# Tuning an antibody against a bacterial helix-turn-helix protein

The target was a bacterial helix-turn-helix domain protein, possibly one domain of a longer chain. The site spanned helices and adjoining loops, where lysines sat among glutamates and serines. The binder was an antibody Fv, made of a heavy (VH) and a light (VL) variable domain.

Target sequence: MLNEALRLMRVFHDMKQKELAEKLGISKSHLSEIESGKKVPTLALLNRYSEVFGIPVSSIMFFSENLNSGVKIEKARTFVSSKILALMKFIAERSGHTHAE

Starting design: VH: QVQLVQSGAEVKKPGASVKVSCKAFGYTFIRHDIHWVRQAPGQGLEWVGWINIRSDFTRYAQKFQGRVTMTRDTSISTAYMELSRLRSDDTAVYYCAREGPGDLDPLDSWGQGTMVTVSS VL: DIQMTQSPSSVSASVGDRVTIACQASQYISNFLNWYQQRPGKAPQLLIYAASNLHSGVPSRFSGSGSGTDFTLTINSLQPEDFATYYCQQDDRIPLTFGGGTKLEIK

In silico complex, binder last:
């Protein structure tokens, strides 16, 4: 789910909610509601996530859709903590090249 | 034992700058952010700003923007606050405070404070 | 910016009394509220974080409650060492802001 994907992106960058909320221009309470699924982020806010993490919105949505398809926490940690891995997944989406280990 | 030890009292003239140090003991310095909070004599507490020790990311209260700089030296576990173009209403005790662990952000350990007096 | 309004600004009480201090935020802050004690000539010390959690080493006679905009610090069975000024502080958003303080005087 999108809320879990966004939370995992933050956690695997070793970032507290306070820091991310500040970088997104929102309150901690707003960020907490997004990460718990009580609120859905706007497209504008997703673009801010993309700017903060250097990960395209399309790659964020790809990660979100694949959390329930057996992507393990270790793979998600690698994905979130590496811009190179995110870029490789983005390229793979365009070429149709995607695999899990 | 977590401890924050600040530099000694300073007396400055208007227009000068002051740099206060805050040395951390008893914990892993880069794992906790540092905040600076001041208290004018007989007054309440006022937040000055925050520095992420790991990344060097900073944010300052609007009234200090352009006059304050927060830095750190991780090799000696020390945070710094420099305030420039001092004026008499900057006279206060300046505290450094450590942010607690986890997703909750209380200021769980405070330095002893540094009195900065600005007088002509 | 979030304004934090504390009341009362001062209170006189006797040892053994129950004291209640109120704190109101100008905007919704969920449970992102902390309480600090400052004894004369000393730095503030954390008492309660996230509205209701006692910081390590804080006596159980201290308790916090509230959520949203209205918060309360309660001291049950006041002791002589509780003579101090108490501050609430929100950490929901930057800039961090403090209440004006409540000075507790023991008679």

All structures and outcomes were computed, not measured, so effects on binding are plausible predictions at best. Each variant was built on and compared with the best design so far, called the template. Numbering runs sequentially along each chain. Binder residues carry a VH or VL label, and unlabelled residues belong to the target.

## 1. VL p.Asp92Trp

VL p.Asp92Trp, in CDR-L3, scored far below the template. The original aspartate had made a backbone-to-backbone hydrogen bond with target Lys28 and had bonded to both the backbone and side chain of Ser29. With tryptophan, the complex could not be modelled reliably. A bulky ring was probably a poor substitute for a compact hydrogen-bond acceptor.

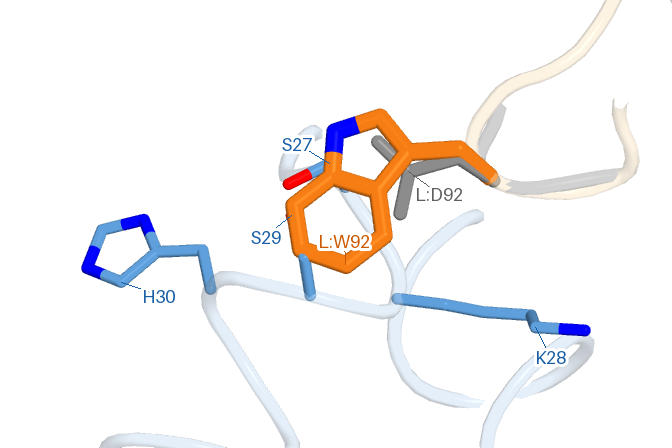
VL p.Asp92Trp overlaid on the template's pose, with the old side chain gray, the new one orange, and target Ser27, Lys28, Ser29 and His30 blue. The close-ups each come from a single predicted structure, whose polar contacts are dashed; only those that persist from model to model count as bonds in the text.

## 2. VL p.Asp92Arg

At the same position, VL p.Asp92Arg also scored far below the template. No dependable arrangement emerged to replace the aspartate's bonds with Lys28 and Ser29. Arginine donates hydrogen bonds where aspartate accepts them, and its positive charge may have been unwelcome beside a target lysine.

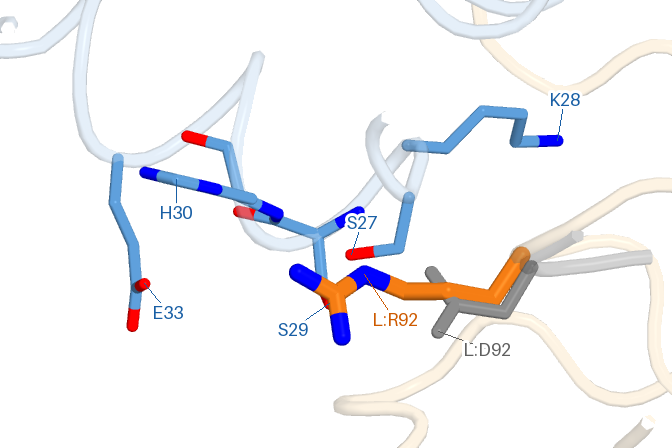
VL p.Asp92Arg overlaid on the template's pose, near target Ser27, Lys28, Ser29, His30 and Glu33.

## 3. VH p.Asp105Gln

The CDR-H3 mutation VH p.Asp105Gln scored far below the template. The aspartate had formed salt bridges with target Lys16 and Lys28 while resting against Lys18, whereas the variant's placement was uncertain. Glutamine is longer and neutral, so this cluster of lysines likely needed a well-placed negative charge.

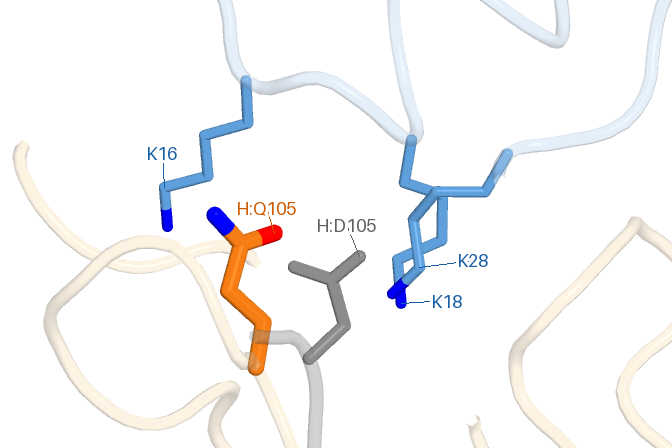
VH p.Asp105Gln among target Lys16, Lys18 and Lys28.

## 4. VH p.Glu99Thr/p.Gly102Asp

Together, VH p.Glu99Thr/p.Gly102Asp in CDR-H3 scored about level with the template, and neither was kept. The glutamate had made salt bridges with Lys16 and Lys18, which threonine only grazed. VH Asp102 preserved the glycine's hydrogen bond to Lys16, a backbone contact that needs no particular side chain. This pair alone could not show whether the added charge offset the lost one.

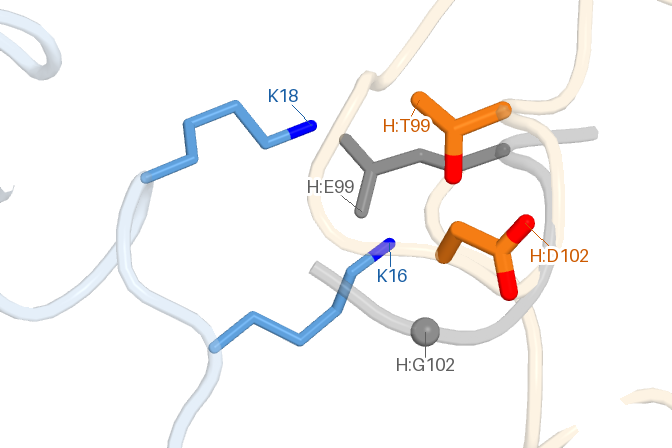
VH p.Glu99Thr/p.Gly102Asp beside target Lys16 and Lys18.

## 5. VH p.Arg59Lys/VL p.Asp91Asn

Combining mutations in CDR-H2 and CDR-L3, VH p.Arg59Lys/VL p.Asp91Asn scored much like the template, which stayed in place. Lysine maintained the arginine's packing and salt bridge with target Glu22. Asparagine kept the backbone hydrogen bond to Lys28 but gave up the salt bridge, perhaps tolerably because VH Asp105 also paired with that lysine. Elsewhere, VH Phe57 came off Glu22, and VH Asp105 shifted its packing from Lys18 to Lys16.

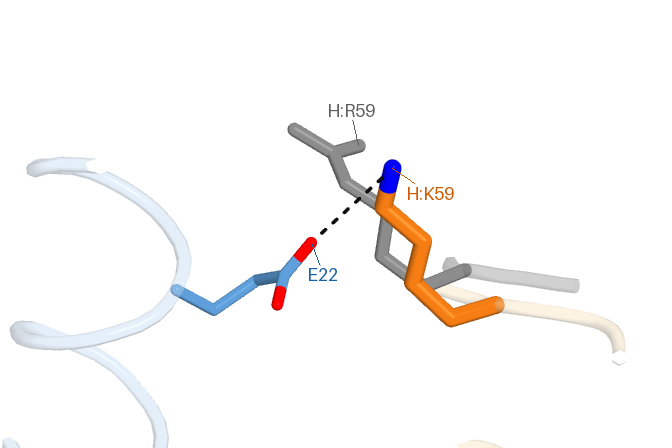
VH p.Arg59Lys next to target Glu22.

## 6. VH p.Glu99Thr

On its own, VH p.Glu99Thr scored on a par with the template and was set aside. Threonine again lost the salt bridges to Lys16 and Lys18, but VH Asp105 gained one with Lys18, suggesting that nearby acids could cover the gap. The extra aspartate of variant 4 had therefore not been needed as compensation.

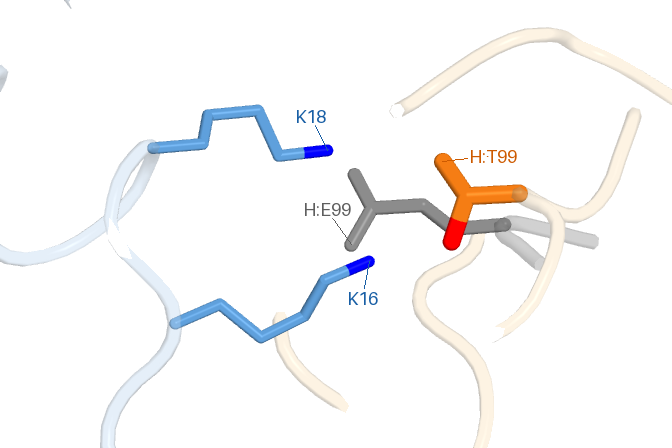
VH p.Glu99Thr with target Lys16 and Lys18.

## 7. VL p.Arg93Glu

The charge reversal VL p.Arg93Glu, in CDR-L3, scored about the same as the template and was not adopted. Both side chains lay against target Ser27. With a neutral partner and no salt bridge to lose, charge seemed to matter little here.

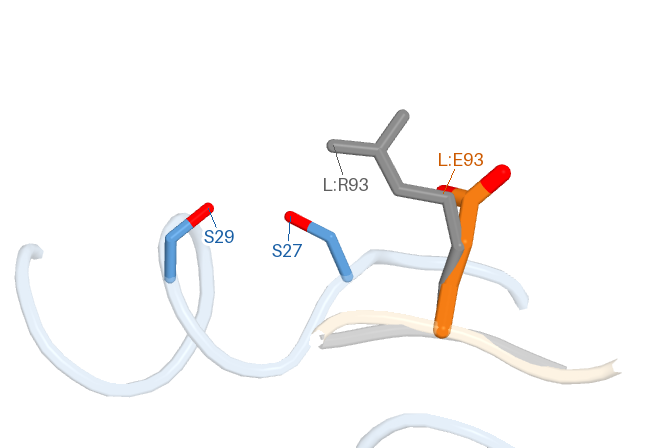
VL p.Arg93Glu near target Ser27 and Ser29.

## 8. VH p.Leu104Tyr

VH p.Leu104Tyr, in CDR-H3, scored roughly even with the template, which was retained. Leucine and tyrosine alike only brushed Lys16. Farther away, VL Tyr28 gained contact with Ser29, while VH Trp50 and VH Asn52 let go of Glu19 and VH Phe57 left Lys23. Those shifts had no evident net effect.

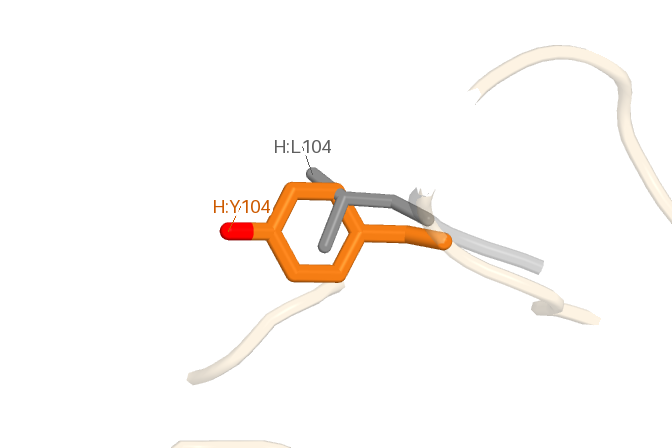
VH p.Leu104Tyr, with no target residue near enough to be drawn.

## 9. VH p.Asp103Arg/VL p.Asp92Ile

The variant carrying VH p.Asp103Arg/VL p.Asp92Ile scored far below the template. In CDR-H3, VH Asp103 had formed a salt bridge with target Arg10 and leaned on Gln17, while VL Asp92 had held Lys28 and Ser29. The new complex was too uncertain to interpret. Arginine may have repelled Arg10, and isoleucine's side chain cannot hydrogen-bond, but the two effects could not be separated.

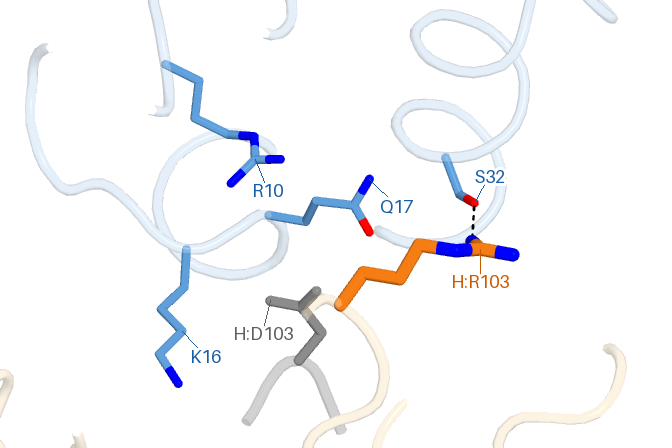
VH p.Asp103Arg with target Arg10, Lys16, Gln17 and Ser32.

## 10. VL p.Phe32Tyr

In CDR-L1, VL p.Phe32Tyr scored above the template and was carried forward. Both rings rested on target Lys28 and Ser29, so the contacts did not explain the gain. Tyrosine's hydroxyl may have suited these polar surroundings, although no new hydrogen bond appeared.

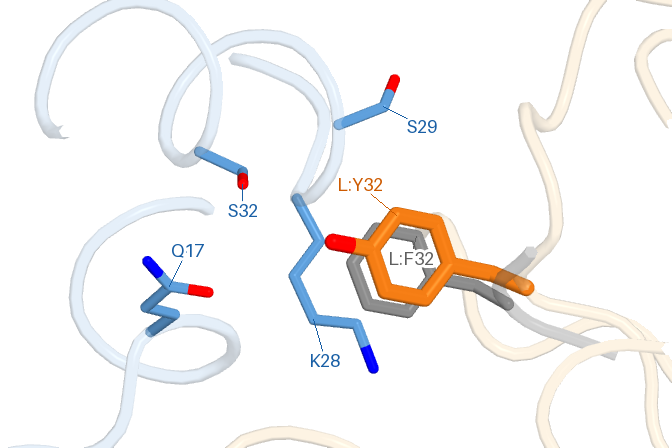
VL p.Phe32Tyr beside target Gln17, Lys28, Ser29 and Ser32.

## 11. VL p.Arg93Lys

VL p.Arg93Lys scored above the updated template and joined VL Tyr32 in it. Lysine sat against Ser27 just as arginine had, leaving the cause unclear. Positive charge alone was an unlikely reason, since arginine shares it and glutamate had done about as well as arginine.

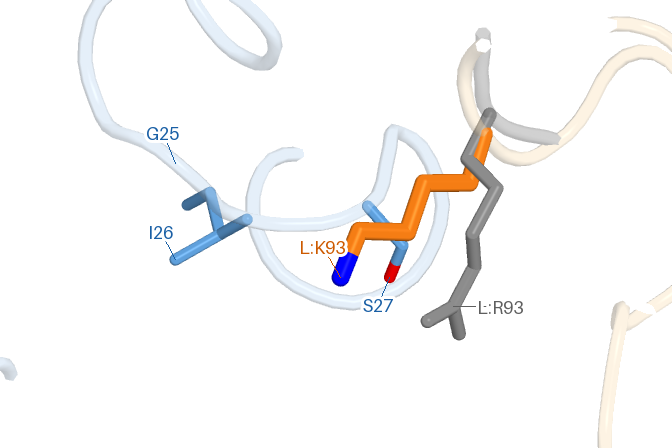
VL p.Arg93Lys alongside target Gly25, Ile26 and Ser27.

## 12. VH p.Arg59Asn

With VH p.Arg59Asn in CDR-H2, the design scored far below the template. Arginine had supplied packing and a salt bridge to target Glu22, and the asparagine variant found no convincing position on the target. Since lysine had preserved both contacts in variant 5, this position probably called for a long, positive side chain.

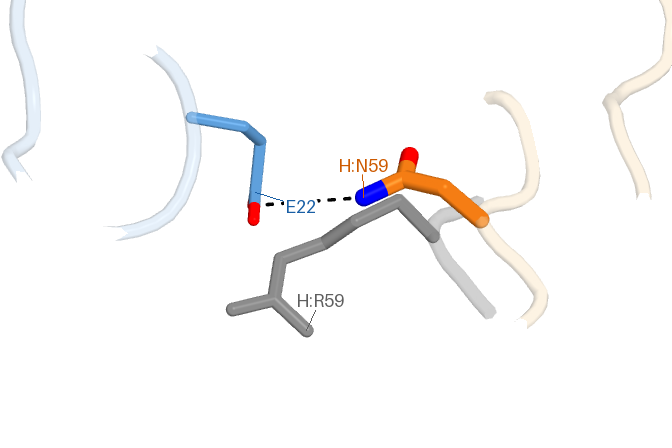
VH p.Arg59Asn with target Glu22.

## 13. VH p.Gly102Asp/VL p.Asp92Leu

VH p.Gly102Asp/VL p.Asp92Leu scored far below the template. The original residues had hydrogen-bonded to Lys16 from VH and to Lys28 and Ser29 from VL, but the variant gave no trustworthy complex. Leucine was the likelier cause, though it was not tested alone: VH Asp102 had been tolerated in variant 4, while every variant lacking VL Asp92 had fared badly.

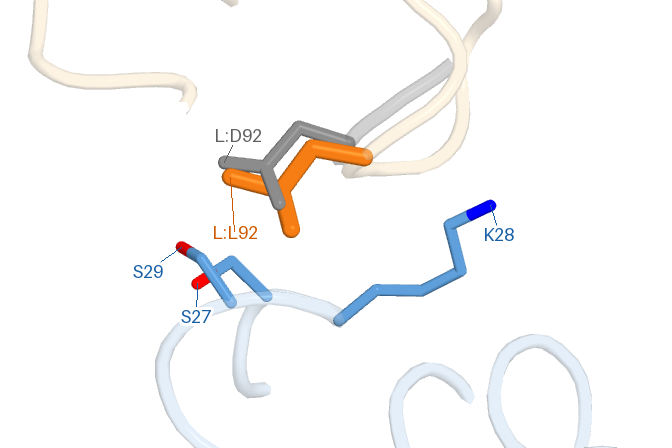
VL p.Asp92Leu overlaid on the template's pose, beside target Ser27, Lys28 and Ser29.

## 14. VH p.Asn52Tyr

The CDR-H2 mutation VH p.Asn52Tyr scored far below the template. Asparagine's hydrogen bond to target Glu19 gave way to simple packing. VH His35 gained a hydrogen bond to Lys18, but VH Asp103 lost its salt bridge with Arg10. The large ring may have disturbed the wider fit as well as removing a polar contact.

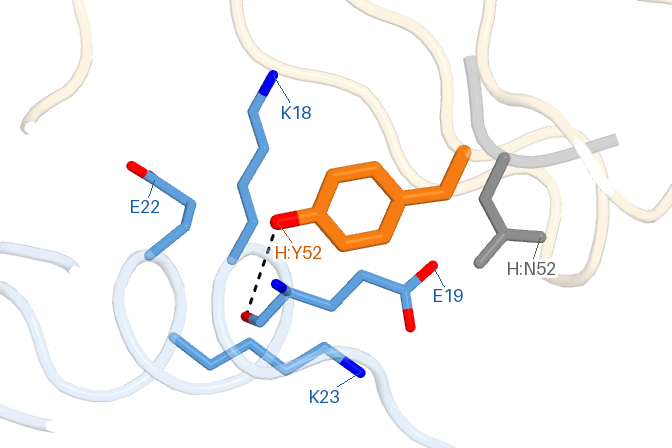
VH p.Asn52Tyr near target Lys18, Glu19, Glu22 and Lys23.

## 15. VH p.Asn52Ser/p.Glu99Asp

Shortening two side chains, VH p.Asn52Ser/p.Glu99Asp scored above the template, and both mutations were kept. Serine preserved the hydrogen bond to Glu19. Aspartate retained the salt bridges to Lys16 and Lys18 but no longer packed against Lys18. Around them, VH Asp33 gained packing with Lys18, VH His35 hydrogen-bonded to that lysine, and VH Ser55 bonded to Glu19. Smaller residues may have let their neighbours settle closer, but neither mutation could be credited alone.

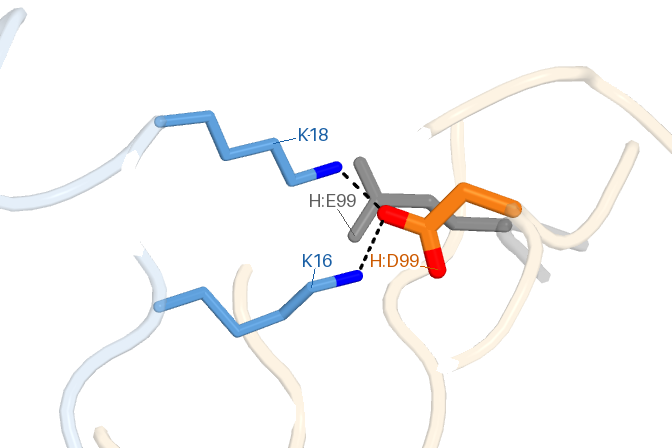
VH p.Glu99Asp beside target Lys16 and Lys18.

## 16. VH p.Trp50Leu

VH p.Trp50Leu, in CDR-H2, scored below the template. Tryptophan had stretched across target Lys18, Glu19 and Glu22, whereas leucine made no lasting contact, and VH Ser52 also lost its bond to Glu19. The broad ring probably offered the carbon stems of these charged residues a surface that leucine was too small to provide.

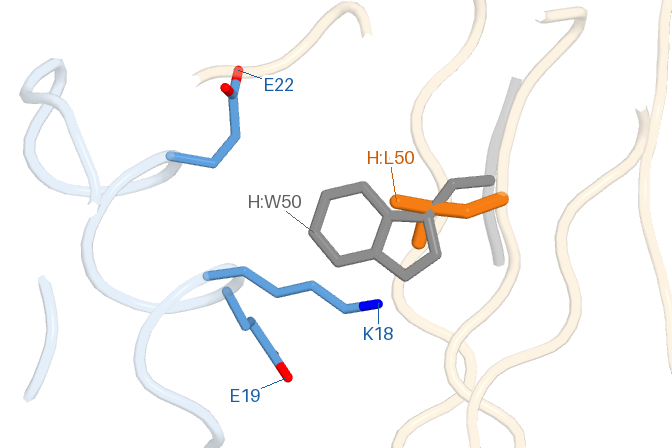
VH p.Trp50Leu with target Lys18, Glu19 and Glu22.

## 17. VH p.Asp105Tyr/VL p.Lys93Gln

The pair VH p.Asp105Tyr/VL p.Lys93Gln scored far below the template. Tyrosine touched Lys16, Gln17, Lys18 and Lys28 and hydrogen-bonded to the Gln17 backbone, but the aspartate's salt bridges were gone. VH Gly100 and VH Gly102 lost their backbone bonds to Lys16, although VH Arg31 gained one, and VH Asp103 lost its bond to the Gln17 backbone.

Glutamine kept the lysine's contact with Ser27, so the VH mutation was the more probable cause, in line with variant 3. Wider packing apparently could not replace charge pairing.

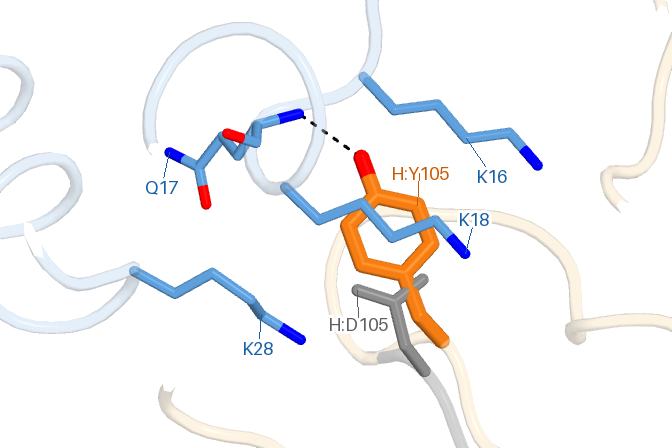
VH p.Asp105Tyr among target Lys16, Gln17, Lys18 and Lys28.

## The resulting design

The best design was variant 15, which carried VH p.Asn52Ser/p.Glu99Asp and VL p.Phe32Tyr/p.Arg93Lys. These conservative mutations together scored far above the starting design, and the interface was predicted with confidence.

Final design: VH: QVQLVQSGAEVKKPGASVKVSCKAFGYTFIRHDIHWVRQAPGQGLEWVGWISIRSDFTRYAQKFQGRVTMTRDTSISTAYMELSRLRSDDTAVYYCARDGPGDLDPLDSWGQGTMVTVSS VL: DIQMTQSPSSVSASVGDRVTIACQASQYISNYLNWYQQRPGKAPQLLIYAASNLHSGVPSRFSGSGSGTDFTLTINSLQPEDFATYYCQQDDKIPLTFGGGTKLEIK

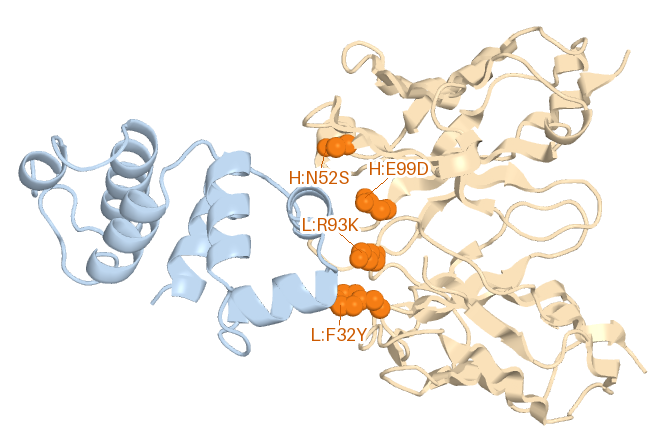
The whole final complex, with the target pale blue, the binder pale orange, and side chains that differ from the start shown as orange spheres.

## What this target asked of a binder

The predictions favored acidic side chains around target Lys16, Lys18 and Lys28. VH Asp105 appeared central, supported by VH Asp33, VH Asp99 and VL Asp91, although the charge at either of the last two positions could be spared in the variants tried. They also favored VL Asp92 as a compact hydrogen-bond partner for Ser29, and a long, positive residue at VH position 59 for Glu22. In the final model, VH Asp103 paired with Arg10 and VH Arg54 with Asp14, but neither pairing was tested in isolation.

Around these polar contacts, the preferred residues were a broad tryptophan at VH position 50, a small hydrogen-bonding residue at VH position 52, tyrosine at VL position 32 and lysine at VL position 93. The predictions argued against bulky, hydrophobic or positive replacements for VL Asp92, larger neutral ones for VH Asp105, a short neutral one for VH Arg59, a smaller aliphatic one for VH Trp50, and a large ring at VH position 52. Overall, they favored keeping the central salt bridges and hydrogen bonds while making small changes of size and polarity around them.